The starting design was an 86-residue minibinder that laid its three-stranded sheet and an N-terminal loop across the strands of the ribonuclease P protein component of Mycobacterium tuberculosis. All structures and binding outcomes described here were computed, and none was tested experimentally.

Target sequence: MRTVRSDMVVYWWRGSGGGPRVGLIIAKSVGSAVERHRVARRLRHVAGSIVKELHPSDHVVIRALPSSRHVSSARLEQQLRCGLRGLSNWQVVIGESV

Starting design: GPPYSGEYNYVYSSADIEELAGHFPNPELVAREIRRVLRRYGIDPDDVEGMILWPEEDPRWGELVILYEDENGEERLLAVRIRISQ

A model of the two together, with the target as the first chain:
Amino acid sequence: MRTVRSDMVVYWWRGSGGGPRVGLIIAKSVGSAVERHRVARRLRHVAGSIVKELHPSDHVVIRALPSSRHVSSARLEQQLRCGLRGLSNWQVVIGESV
Amino acid sequence: GPPYSGEYNYVYSSADIEELAGHFPNPELVAREIRRVLRRYGIDPDDVEGMILWPEEDPRWGELVILYEDENGEERLLAVRIRISQ
């Protein structure tokens, strides 16, 4: 499952248990090594705040788009949360079953 | 909780297999296993957007995720288990 946002693409699937997984893909097209490292730091911080809300079998991949080097951590967090909320299974798993 | 709860791997790569593998204690094994997966699934390394490798509870194993373009230019995501240590 995939959601495209302004500065990132969010991928989600249900994998093996043992704890949620969050990974980052920051291609060279995003910028220099220094710029990519800065984007990665921001996204790790954002991911850390979200991981507590994930199911133990959730796998999330965040692909940074080139524009992400120009946006704040707060905007990235908003996009991640909105991207995950657009995945119907994410809302059902965190809330309750029917 | 358990050491794996709330943990995640911030490893990211270009299409560079050695760069990803270099984050692990046995880079030669990891690079070999990544190349084996690419060959098995017919993925050209030049078509790889990025890869992630998450260690499992058993430290001999990791979950490799590959984001790539197929022959039709369609985005694909492959997740497969590989050996990362002896």

The binder's W54 sat among target W13, R21, V22, G23, H59 and V61, while binder I52, V65, L67 and L77 covered more of this largely hydrophobic face. The binder's E75 formed salt bridges with target R2 and R63. From the binder's loop, Y8 reached target V22 and A47, Y10 met target L24, and Y12 met target I26. Below, residues belong to the binder unless assigned to the target.

The swaps Y10I/H23Y/I52V made no appreciable difference to predicted complex formation. I10 kept the tyrosine's contact with target L24 and added target R44 and A47, whereas the shorter V52 no longer reached target V61. Helical position 23 had no lasting contact either way. The added and lost packing may have offset each other, and the starting design remained the parent.

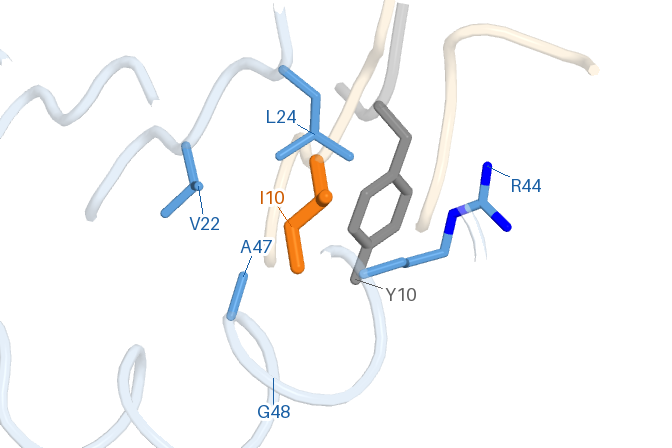
Y10I near target V22, L24, R44, A47 and G48, with the old binder overlaid on the new pose, the old side chain gray, the new one orange and target residues blue. The close-ups each come from a single predicted structure, whose polar contacts are dashed; the description keeps to bonds found in a majority of the models.

The E63I variant was predicted to associate with the target more readily than the parent. On the second strand, the glutamate's hydrogen bond to target H59 disappeared and isoleucine formed no stable replacement, so the local contacts did not explain the gain. Elsewhere, S13 came to rest against target I25, which may have contributed. This variant became the parent.

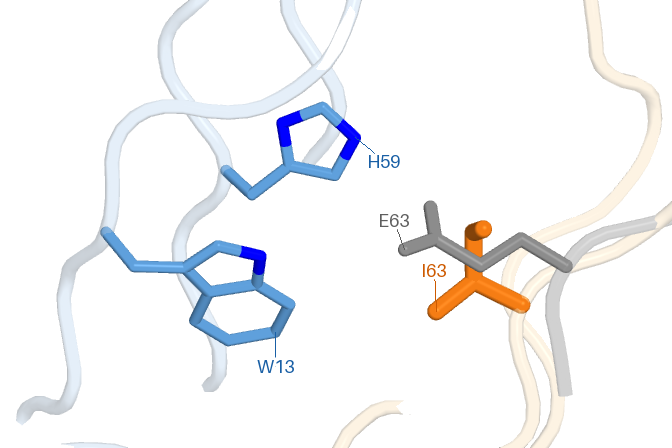
E63I shown with target W13 and H59.

Against the target, the E56D/L77N/R81W variant was predicted to perform far worse than the parent. L77, on the third strand, had lain against target Y11, W13, W90 and V92 and shared a backbone hydrogen bond with target V93. Asparagine retained only target W90, while positions 56 and 81 merely grazed the target before and after. A polar amide on an aromatic patch was the likeliest cause, although that swap was not tested alone.

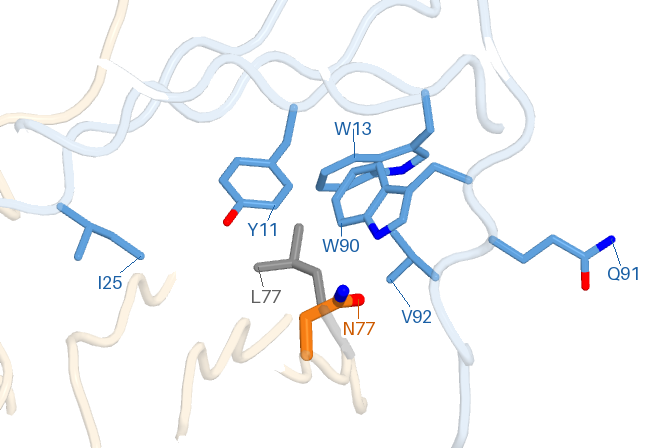
L77N with target Y11, W13, I25, W90, Q91 and V92.

Following Y8E, the binder was expected to bind about as strongly as before. The loop tyrosine had touched target V22 and A47 and hydrogen-bonded to the backbone of target R44. Glutamate kept none of these contacts, suggesting that they contributed little. The swap was not adopted.

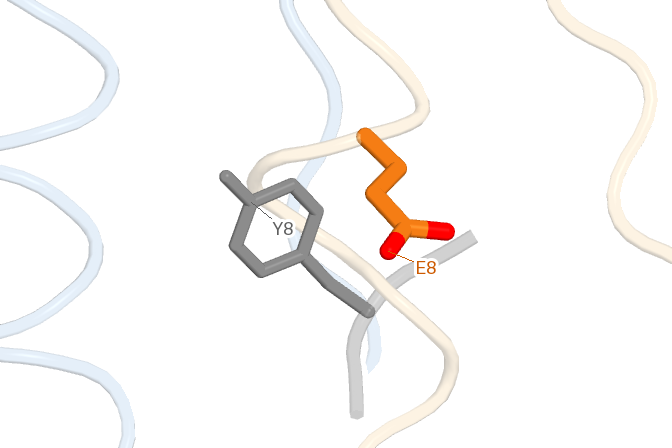
Y8E with the old binder overlaid on the new pose and no target residue near enough to draw.

In the case of L53I, predicted binding held. Neither isomer engaged the target steadily from this first-strand position, plausibly because strand side chains alternate and the adjacent W54 faced the interface. S13 lost its contact with target I25 at no evident cost, which cast doubt on its part in the earlier gain. The parent was retained.

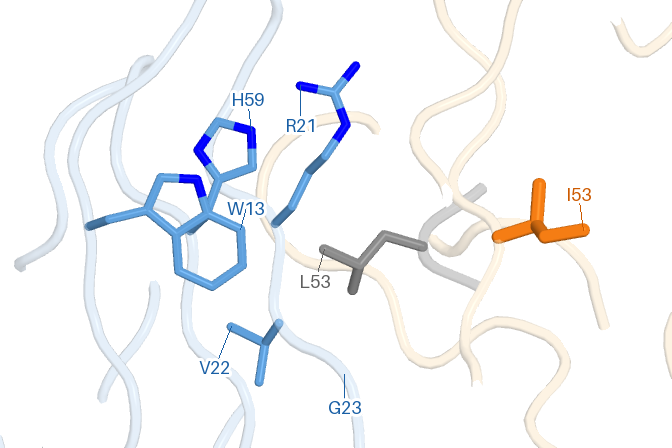
L53I with target W13, R21, V22, G23 and H59.

With Y41S/E57H/V80Q, predicted binding weakened. Y41 in the second helix and V80 in the third strand had both rested on target G95, near the target's C terminus, and their polar replacements let go of it. Position 57 stayed peripheral. The lost packing may have mattered, but the binder also shifted, bringing E49 against target I25, and no single swap could be blamed.

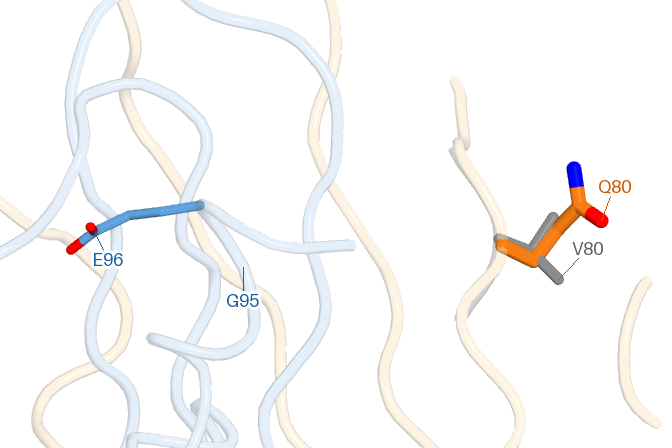
V80Q beside target G95 and E96.

Y8W had essentially no consequence for modeled complex formation. Tryptophan preserved the contacts with target V22 and A47 and lay against target R44 instead of hydrogen-bonding to its backbone. With an acid and a larger ring both tolerated, position 8 appeared permissive, and the parent kept its tyrosine.

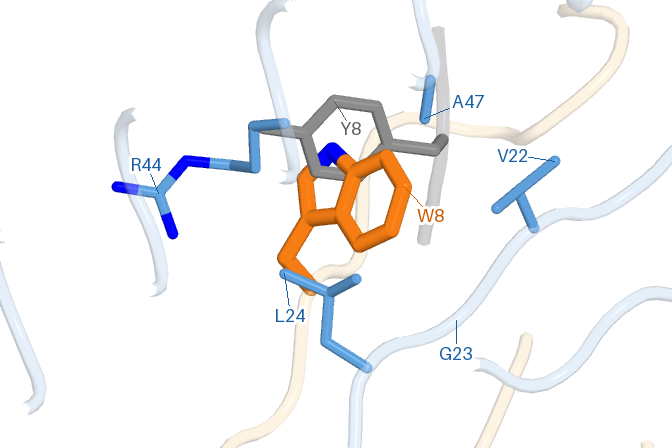
Y8W near target V22, G23, L24, R44 and A47, with the old binder overlaid on the new pose.

The Y10I/V11P/I52F variant associated more readily than the parent in the predictions. Y10 had by then touched only target R44, whereas I10 also reached target V22 and L24 and made a backbone hydrogen bond to target R44. V11 had only brushed target L24, but with proline the two backbones were hydrogen-bonded and the residue sat on target G23. In the first strand, where I52 no longer held a steady contact, F52 spanned target G23, L24, I25 and V61. V65 parted from target W13.

Proline may have stiffened the loop in a shape suited to the target's strand, and the flat phenyl ring may have filled the space above the glycine. The individual contributions were unresolved, although Y10I had brought no gain in its earlier combination. All three swaps were carried forward.

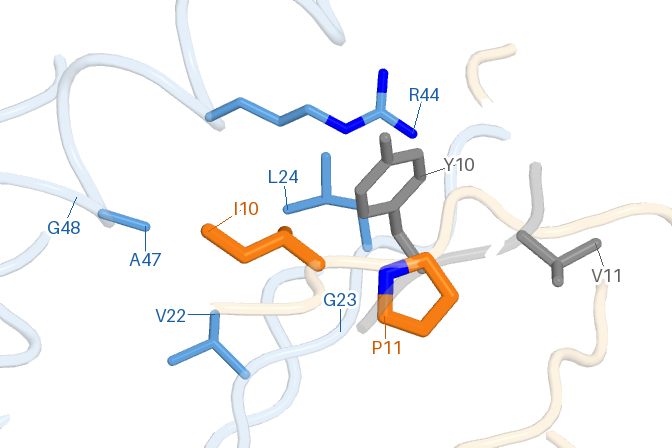
Y10I and V11P with target V22, G23, L24, R44, A47 and G48.

The P2L/F52V variant performed far worse against the target than the parent in the computed comparison. Position 2 made no stable contact with either residue. V52 still touched target G23 and I25 but fell short of target L24 and V61, and the return of V65 to target W13 did not compensate. The result pointed to the lost ring, though removing P2 might also have altered the loop.

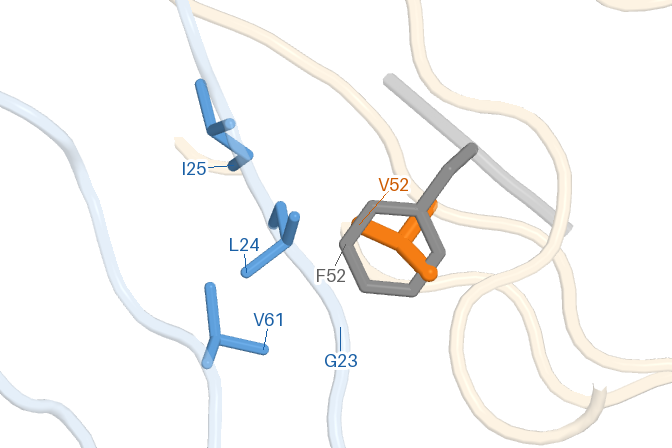
F52V with target G23, L24, I25 and V61.

Following I10V/P11V/L77A, the binder was predicted to bind far more weakly. It could not be placed reliably on the target, so its new contacts were unknown. The swaps altered both the loop segment bonded to target L24 and R44 and the leucine covering target Y11, W13 and V61, and may have loosened two anchors at once.

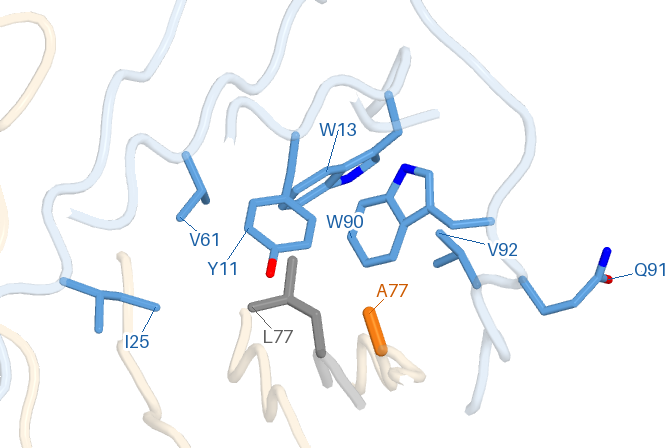
L77A with target Y11, W13, I25, V61, W90, Q91 and V92.

For E7S, computed binding held. Neither side chain engaged the target from this loop position. The binder shifted, however, and L77, L78 and A79 lost their backbone pairing and packing with target V93, suggesting that this attachment was dispensable. The parent was unchanged.

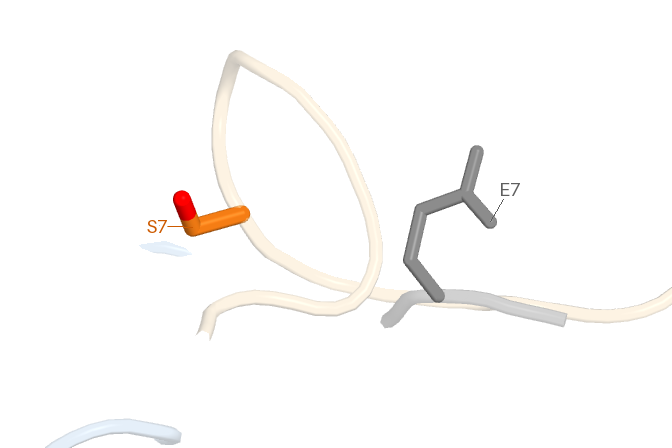
E7S with the old binder superimposed on the new pose and no target residue within drawing range.

With I10V/Y41R, predicted binding held steady. V10 stayed against target L24 and R44, exchanged target V22 for target G23, and lost the backbone hydrogen bond, so a smaller branched side chain seemed adequate. R41 gave up the tyrosine's contact with target V93, and residues 77 to 79 again released that residue without apparent penalty. Neither swap was kept.

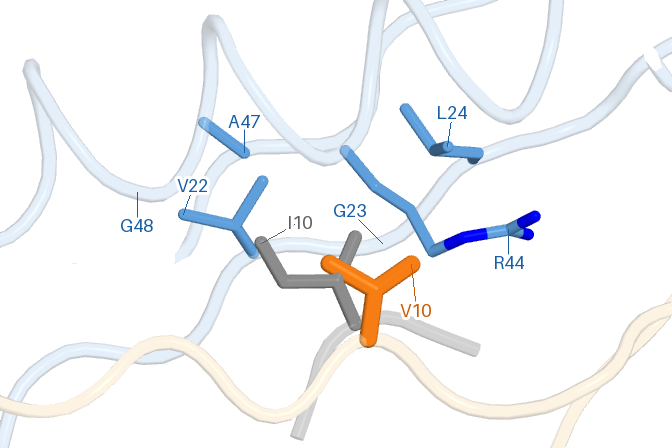
I10V with target V22, G23, L24, R44, A47 and G48.

The predicted consequence of F52Y/V80R for complex formation was a large loss. Y52 gained a hydrogen bond to target H59 but left target L24. The binder moved, and W54 lost its packing with target W13 and G23 and its hydrogen bond to the backbone of target V22. R80 only skimmed the target where valine had rested on target G95 and E96. Accommodating the added hydroxyl may have displaced W54, although the arginine could have shared responsibility.

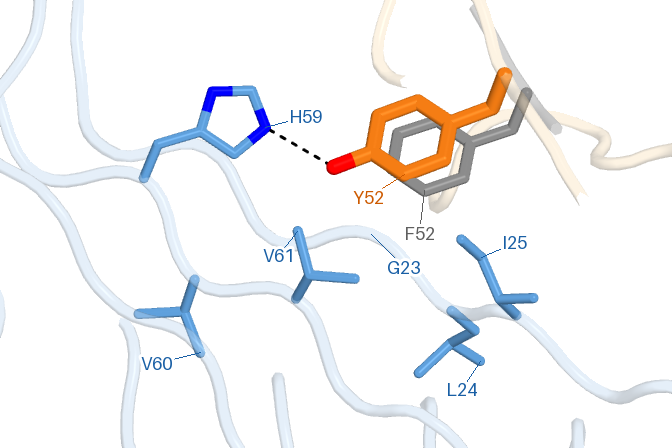
F52Y with target G23, L24, I25, H59, V60 and V61.

The I63Y/L67W/E75D variant was expected to associate far less readily than the parent. The shorter D75, on the third strand, kept the salt bridge to target R63 but lost the one to target R2 and the hydrogen bond to target Y11. On the second strand, W67 retained target I25 but not target R63, and Y63 traded target R21 for target G15, S16 and H59. The binder shifted, gaining some contacts but stripping others from I10 and F52. Added bulk and reduced charge reach were both plausible causes.

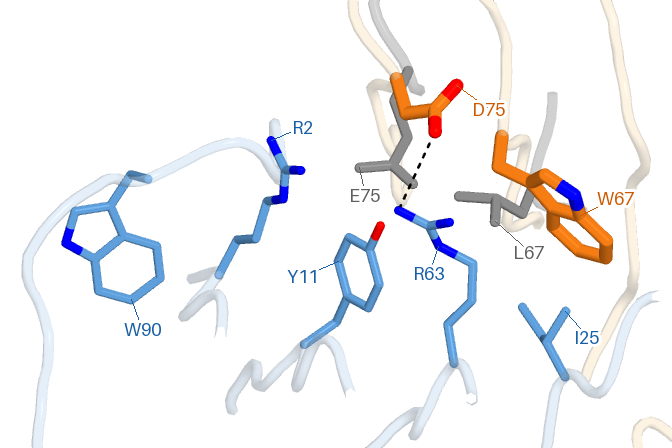
E75D and L67W with target R2, Y11, I25, R63 and W90.

Against the target, the E49I/F52W variant was computed to perform far worse than the parent. No dependable bound arrangement emerged. In the parent, E49 on the first strand had formed a salt bridge with target R63, and F52 had covered the patch around target G23. Loss of the charge, an oversized ring or both may have been responsible.

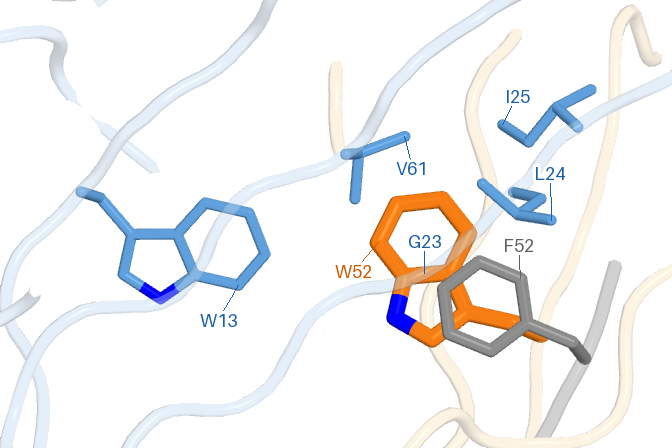
F52W with target W13, G23, L24, I25 and V61.

Following A15D/D16S, the binder was predicted to bind more strongly. Alanine had made no lasting contact, whereas D15 lay against target K28 and formed a salt bridge with target R36. Position 16 remained unengaged, and the backbones of P2 and P3 gained hydrogen bonds to target R44. Moving the acid one place along the loop probably brought it within reach of a basic patch. Both swaps entered the parent.

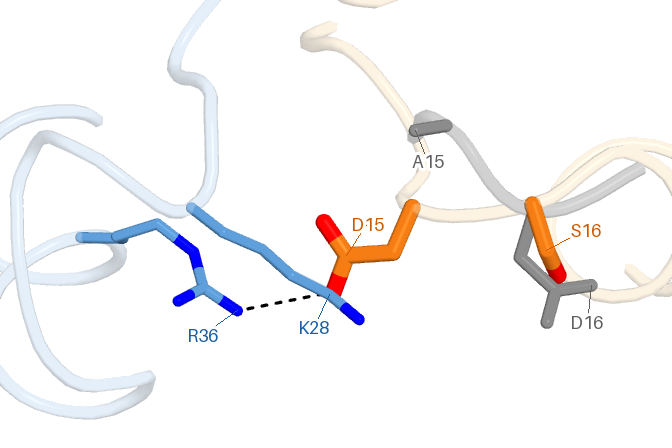
A15D and D16S with target K28 and R36.

As for Y12A/I63V, modeled binding held. Y12 had touched target L24, I26, H37, A40 and R44, of which alanine kept only the first. V63 scarcely reached target R21, where isoleucine had rested, and P2 and P3 lost their bonds to target R44. The contacts did not explain why so much could be shed, and the parent was retained.

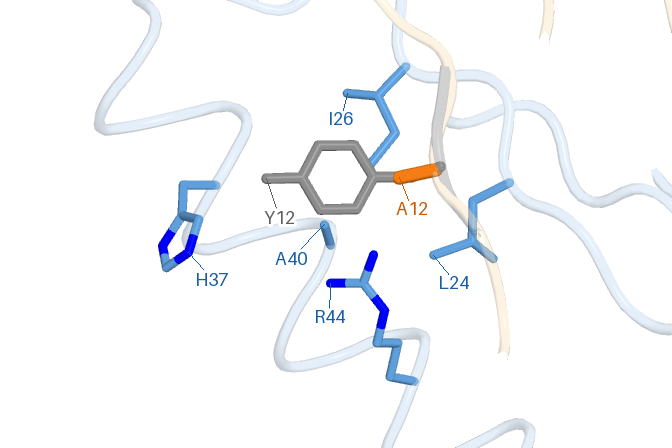
Y12A with target L24, I26, H37, A40 and R44.

The best design overall carried Y10I/V11P/A15D/D16S/I52F/E63I. It was predicted to bind far better than the starting design, through a confidently modeled interface.

Final design: GPPYSGEYNIPYSSDSIEELAGHFPNPELVAREIRRVLRRYGIDPDDVEGMFLWPEEDPRWGILVILYEDENGEERLLAVRIRISQ

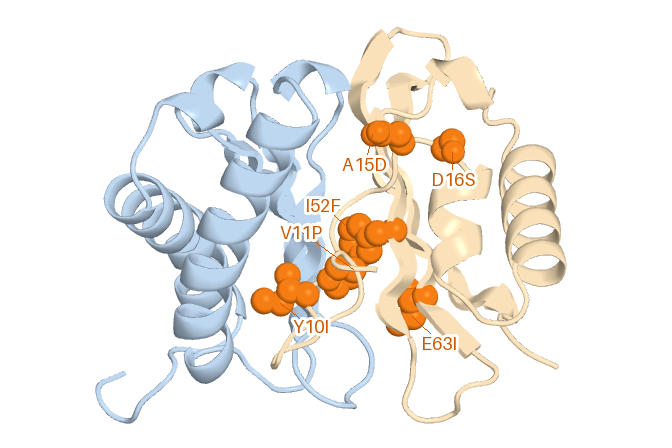
The final complex, with the target pale blue, the binder pale orange and side chains that differ from the start as orange spheres.

The predictions favored hydrophobic cover for the target's strands: phenylalanine at 52 over target G23, L24, I25 and V61, the never-varied W54 beside it, and leucine at 77 against target Y11 and W13. Isoleucine was preferred to glutamate at 63, where valine was also tolerated. In the loop, the favored combination was a branched hydrophobic residue at 10 and proline at 11, with the backbone bonded to target L24. Acids complemented the basic rim, with aspartate at 15 meeting target K28 and R36 and glutamate at 75 reaching target R2 and R63. Positions 7, 8, 12 and 53 accepted the swaps tried.

The predictions disfavored variants with a smaller, larger or hydroxylated replacement for F52, a small or polar residue at 77, a polar or charged residue at 80, or bulky aromatics at 63 and 67 alongside a shortened acid at 75. Each of these cautions came from combined swaps, so the cost of any single change remained an inference.